# Side-chain swaps in a minibinder against a DUF6922 domain-containing protein

The target is a DUF6922 domain-containing protein from the Parcubacteria group.

Target sequence: MKQGDSNNPIEPIEFRPALFWDVDPKTIDPEKNARYIIERILDFGNDYEIRWVWKFYSRDLISDVVGKSRGLFPRTKVFWNLLLANK

Starting binder sequence: GKISLSEKTAKEVKEILKEIEKEDPKVKDEQKKKLKEILEKVKKATAENLIDTIIDLGISYVRSEALGQPLANKAFEVIIRDLIKKLKEQQ

Every structure and binding outcome described here is a computational prediction rather than a measurement.

1. The variant I80F is made from the starting binder, which serves as the parent until a variant surpasses it. Binder I80, in helix 4, rests against target F79. The variant is predicted to bind less tightly than the parent. The new ring reaches target L82 as well as F79, but binder I54 loses contact with F79 while binder V62 gains it. The larger side chain may disturb the fit around this target residue.

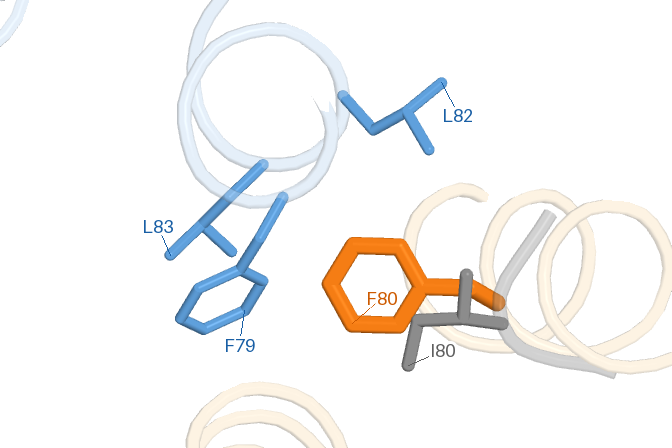
I80F beside target F79, L82 and L83, with the old side chain in gray, the new one in orange and target residues in blue. Only one of the repeated predictions is pictured each time, with dashes for its possible hydrogen bonds; some don't hold up in repeat predictions, and the text doesn't count them.

2. V62W/R81V changes a helix 3 valine that touches target T76 and hydrogen-bonds through its backbone to target R75, along with a helix 4 arginine lying against target L82. The computed verdict is greatly reduced binding. Binder W62 meets target R75, V78 and F79, while V81 only grazes target L82. Binder Y61 and S64 lose, respectively, packing and a hydrogen bond with target R75. Crowding at position 62 or shorter reach at position 81 could be responsible.

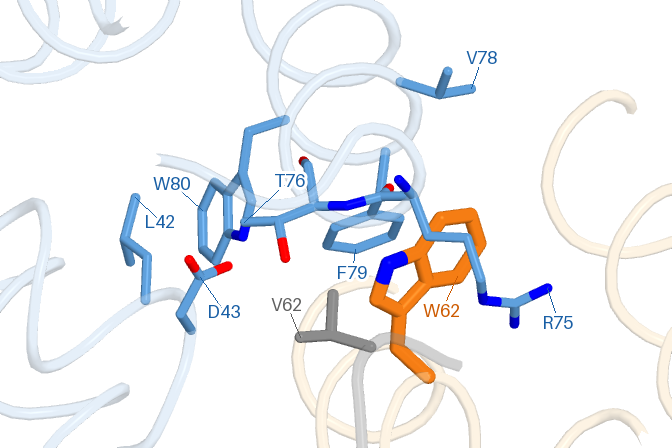
V62W with target R75, T76, V78 and F79.

3. I55E/Y61E replaces two helix 3 residues: I55, which contacts target R51 and W54, and Y61, which contacts target R75, V78 and F79. In the prediction, this binder falls far short of the parent. It cannot be placed reliably on the target, so its new contacts are unknown. Burying carboxylates against largely nonpolar surfaces is probably costly, although neither swap is tested alone.

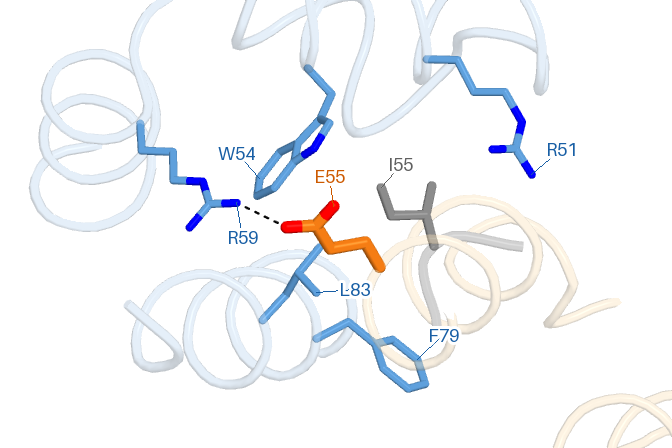
I55E with target R51, W54, F79 and L83.

4. G58M adds a side chain in helix 3, where glycine only brushes target F79. The swap may render the binder less potent than the parent, according to the model. Methionine reaches target F79, W80 and L83, but binder I54 loses target F79 and binder S64 loses its hydrogen bond to target R75. The added bulk seems to displace neighbouring interactions, offsetting what it gains.

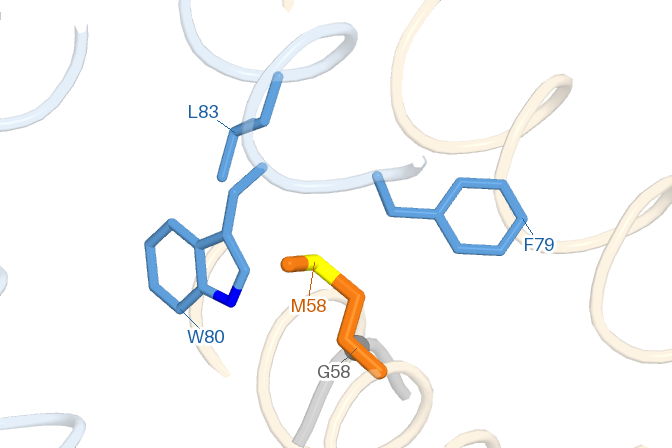
G58M among target F79, W80 and L83.

5. I59V/K88W alters I59 in helix 3, which sits against target D47 and I50, and K88 in helix 4, which hydrogen-bonds to the backbone of target A85. The variant is predicted to rank above the parent as a binder, and both swaps are carried forward. Binder W88 lies against target W54 and K87 and hydrogen-bonds to the backbone of target L83, whereas V59 makes only glancing contacts. Tryptophan plausibly helps by combining a broad surface with a hydrogen-bond donor, but this variant does not separate the swaps.

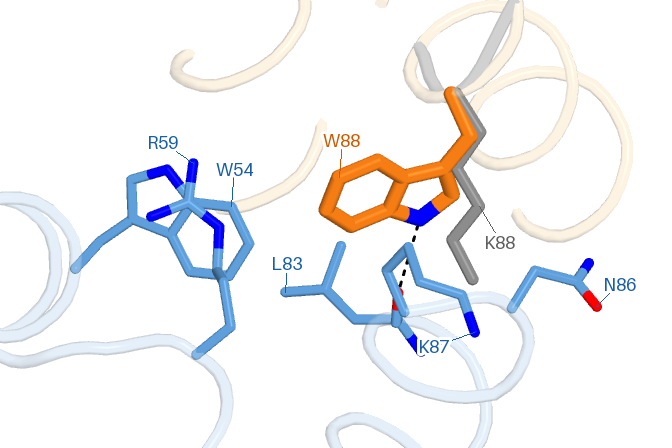
K88W near target W54, L83 and K87, with the old binder laid onto the new pose.

6. L87Y changes a helix 4 leucine that scarcely reaches target L83. With this swap, predicted binding goes up, and the variant becomes the parent. The tyrosine settles against target W54, which binder W88 also contacts. Its longer, aromatic side chain probably covers a part of the target indole that leucine cannot reach.

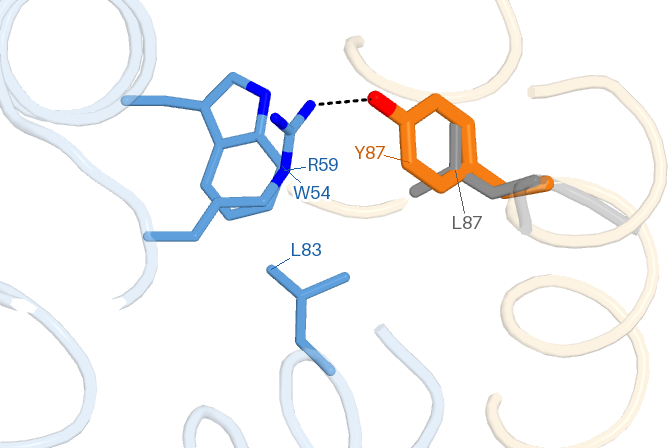
L87Y with target W54, R59 and L83.

7. I55L exchanges isomers at a position touching target I50, R51 and W54. The modelled complex is tighter than the parent's, so L55 joins V59, Y87 and W88 in the new parent. Leucine keeps those contacts and adds target W80. Nearby, binder D56 gains a salt bridge to target R51 and contact with target D47, and binder V59 closes on target I50. Moving the side-chain branch away from the backbone may let helix 3 seat more snugly.

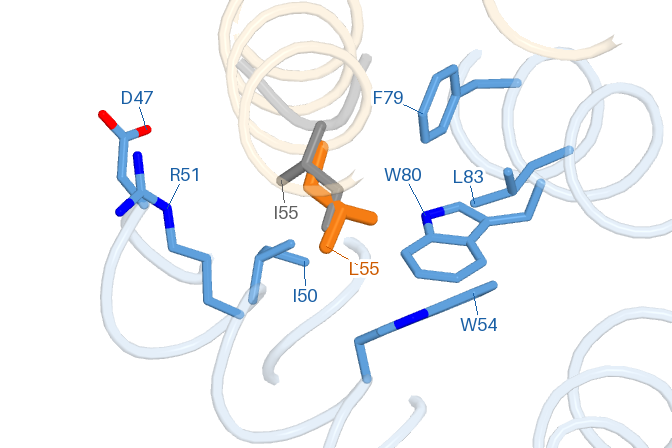
I55L among target I50, R51, W54 and W80.

8. L55F/I80M replaces the leucine set among target I50, R51, W54 and W80, and the isoleucine on target F79. The predicted verdict is reduced binding. Both new residues keep the old contacts, and binder F55 also reaches target F79. However, binder D56 loses its salt bridge and V59 withdraws from target I50. The ring may be too bulky for the seating that leucine allows, though methionine could share the cost.

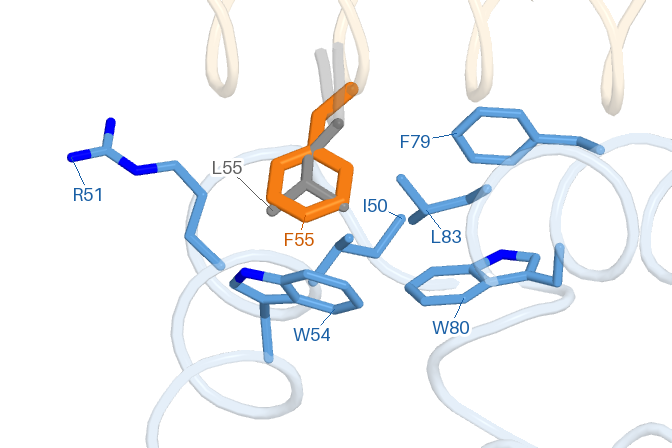
L55F among target I50, R51, W54, F79 and W80.

9. I84H puts histidine in helix 4, where isoleucine lies against target L82 and L83. As modelled, the binder underperforms the parent. Histidine hydrogen-bonds to the backbone of target L83 and A85 but no longer rests on L82, and binder W88 loses target W54. The polar bonds apparently fail to repay the lost hydrophobic packing.

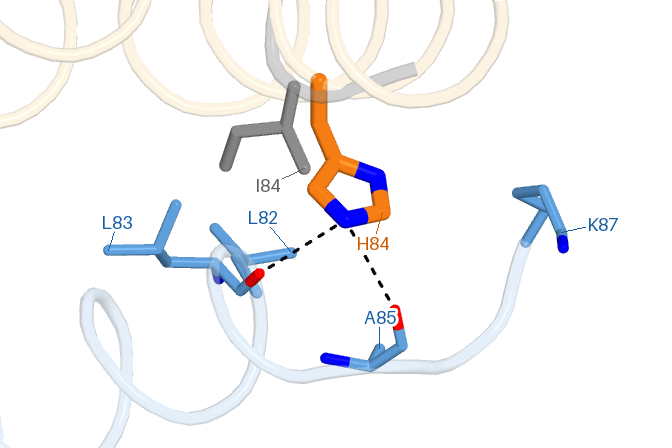
I84H beside target L82, L83, A85 and K87.

10. V62S/N73W changes V62, now touching target D43 and T76, and N73 in helix 4, which skims target R75. The pair is expected to leave the binder about as potent as the parent, which is retained. Serine stays on target T76, the tryptophan finds no lasting partner, and binder R63 shifts its hydrogen bonding along the target backbone. Unless the swaps offset each other, position 62 tolerates a small polar residue and position 73 contributes little.

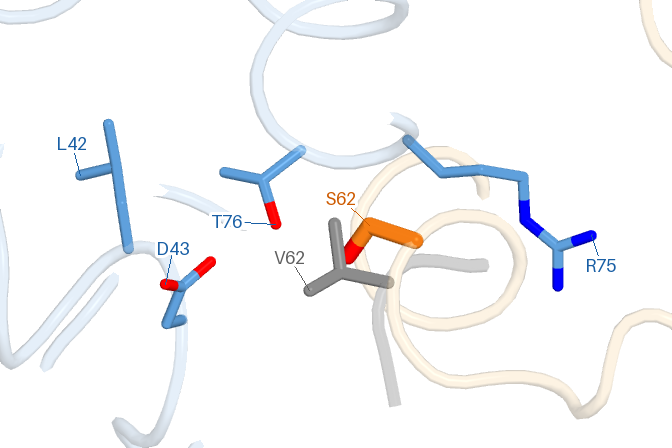
V62S with target L42, D43, R75 and T76.

11. W88K restores the starting lysine in place of a tryptophan that contacts target W54, N86 and K87 and bonds to the backbone of target L83. The binder likely ranks below the parent in predicted binding. Lysine hydrogen-bonds to the backbone of target L82, L83 and A85 and still touches target K87, but gives up W54 and N86. This single swap supports a contribution from binder W88 in variant 5, and suggests that aromatic packing matters more here than extra hydrogen bonds.

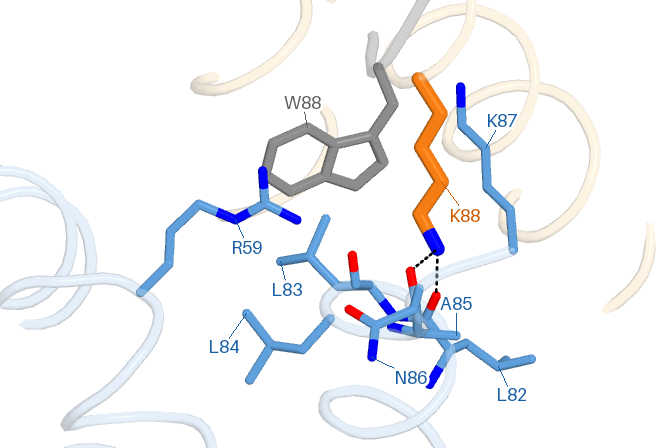
W88K with target L82, L83, A85, N86 and K87.

12. S64W/R81M alters a loop serine at the fringe of target R75 and the arginine on target L82. Predicted binding stays about level, and neither swap is kept. Binder W64 bonds to target R75 through its backbone, binder N73 also gains a hydrogen bond to R75, and methionine preserves the contact with target L82. Position 81 may therefore depend more on side-chain length than on charge.

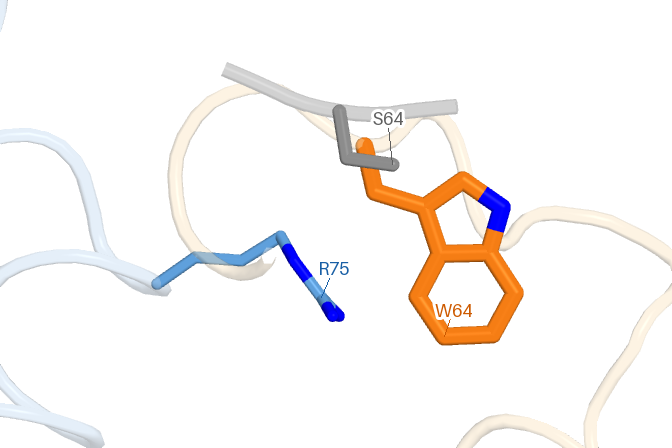
S64W beside target R75.

13. L55Y/I80V again changes the leucine touching target I50, R51, W54 and W80 and the isoleucine touching target F79. The complex is predicted to be far less tight than the parent's. Tyrosine hydrogen-bonds to target W54 but loses I50 and W80, while valine stays on F79. Binder I51 also leaves target W54, and the salt bridge from binder D56 breaks. A large ring with a polar tip probably fits this site poorly, although the effect of I80V cannot be separated.

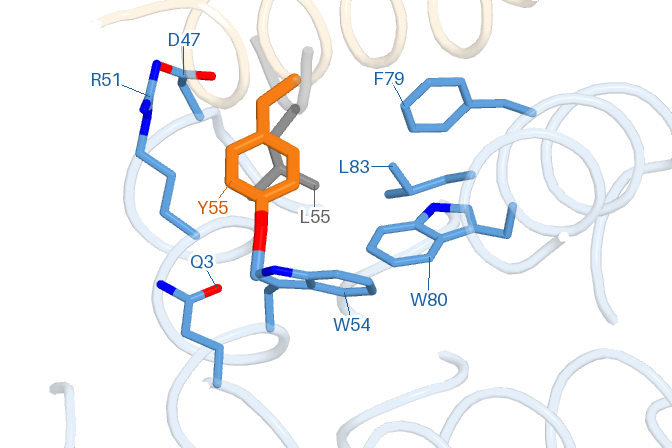
L55Y with target D47, R51, W54 and W80.

14. L71V/W88K swaps a helix 4 leucine that has no persistent contact with the target, together with the tryptophan on target W54, N86 and K87. The modelled verdict is weaker binding. Binder V71 likewise stays disengaged, and K88 makes only hydrogen bonds to the target backbone. As in variant 11, losing the indole is a likely explanation, and L71V does not rescue it.

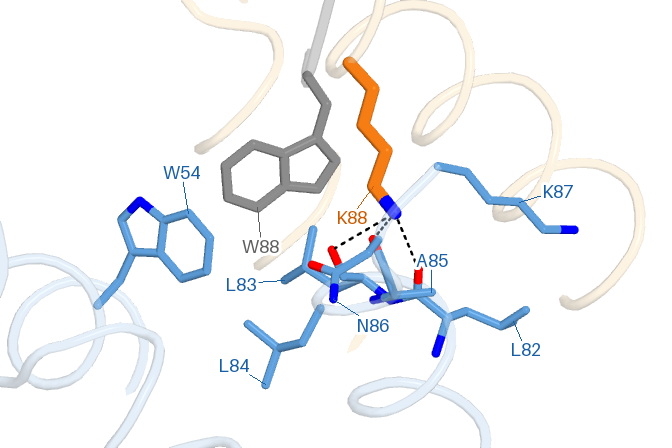
W88K with target W54, L82, L83, A85 and K87.

15. D52F replaces a helix 3 aspartate that lies against target R51 and forms a salt bridge with it. The binder is computed to perform much like the parent, so D52 stays. Phenylalanine rests along target R51 and K55, while binder L55 loses target I50. Contact with the aliphatic stems of the basic residues may make up for what is lost.

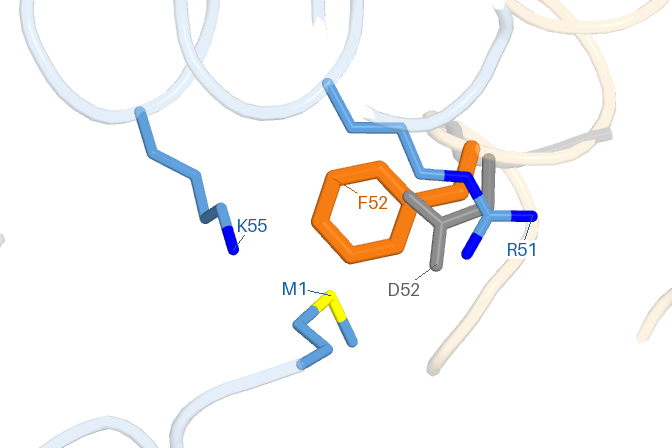
D52F near target M1, R51 and K55.

16. G58N introduces an amide at the glycine that lightly touches target F79. The swap is predicted to make the binder less potent than the parent. Asparagine presses against target F79, but binder Y61 loses its hold on target R75 and V78. Since methionine also fares worse here, the difficulty is probably size more than polarity, with glycine letting the helix approach closely.

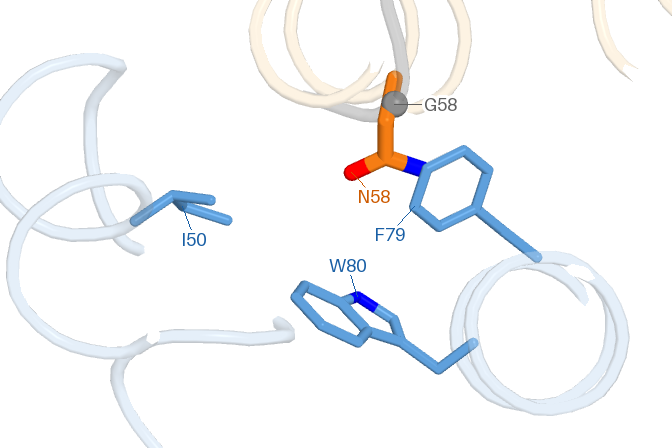
G58N among target I50, F79 and W80.

17. D52E lengthens the acidic side chain paired with target R51. In predicted binding, the variant ranks roughly alongside the parent, which is kept. Glutamate still touches target R51 but forms no salt bridge. Together with D52F, this suggests that the ion pair at binder position 52 is dispensable.

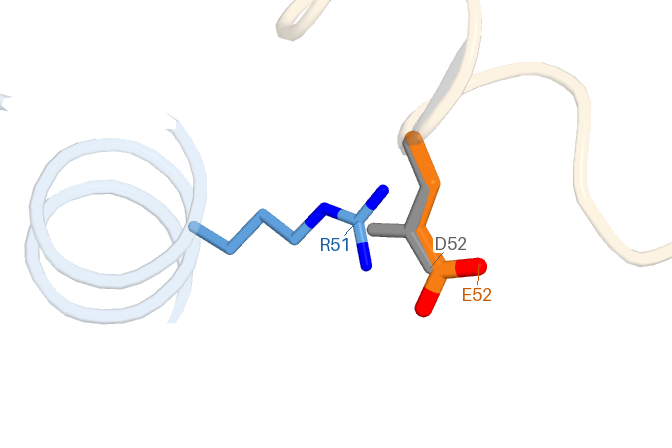
D52E beside target R51.

The best design overall is variant 7, which carries I55L/I59V/L87Y/K88W. It is predicted to bind far better than the starting binder, and its interface is modelled with confidence.

Final binder sequence: GKISLSEKTAKEVKEILKEIEKEDPKVKDEQKKKLKEILEKVKKATAENLIDTILDLGVSYVRSEALGQPLANKAFEVIIRDLIKKYWEQQ

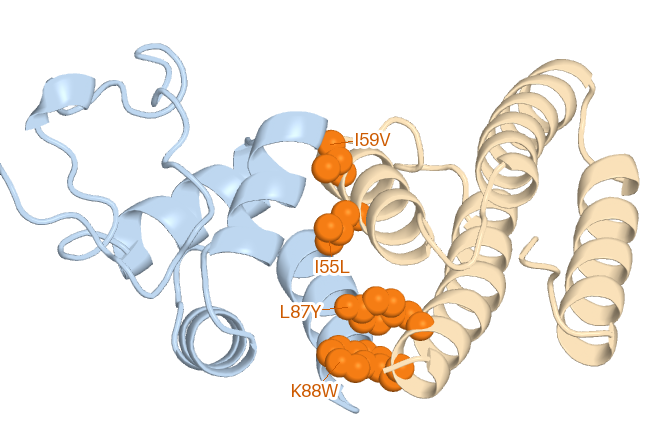
The whole final complex, with the target in pale blue, the binder in pale orange and the side chains that differ from the start as orange spheres.

The predictions favor a binder whose helices 3 and 4 cover the hydrophobic surface formed by target I50, W54, F79, W80, L82 and L83. On binder helix 3, they prefer leucine at position 55, reaching target W80, and glycine at position 58. On helix 4, they prefer isoleucine at positions 80 and 84, with tyrosine at 87 and tryptophan at 88 against target W54. Binder Y61 spans target R75, V78 and F79, and binder D56 pairs with target R51, although neither is tested alone. Binder position 52 is permissive, and paired swaps suggest some latitude at 62, 64, 73 and 81.

The predictions disfavor added bulk at binder position 58, phenylalanine at 80, histidine at 84 and lysine at 88. On the weaker evidence of paired swaps, they also disfavor aromatic rings at 55, acidic residues at 55 and 61, and tryptophan at 62 combined with valine at 81. Across the series, they favor side chains that extend the nonpolar interface while leaving neighbouring contacts in place.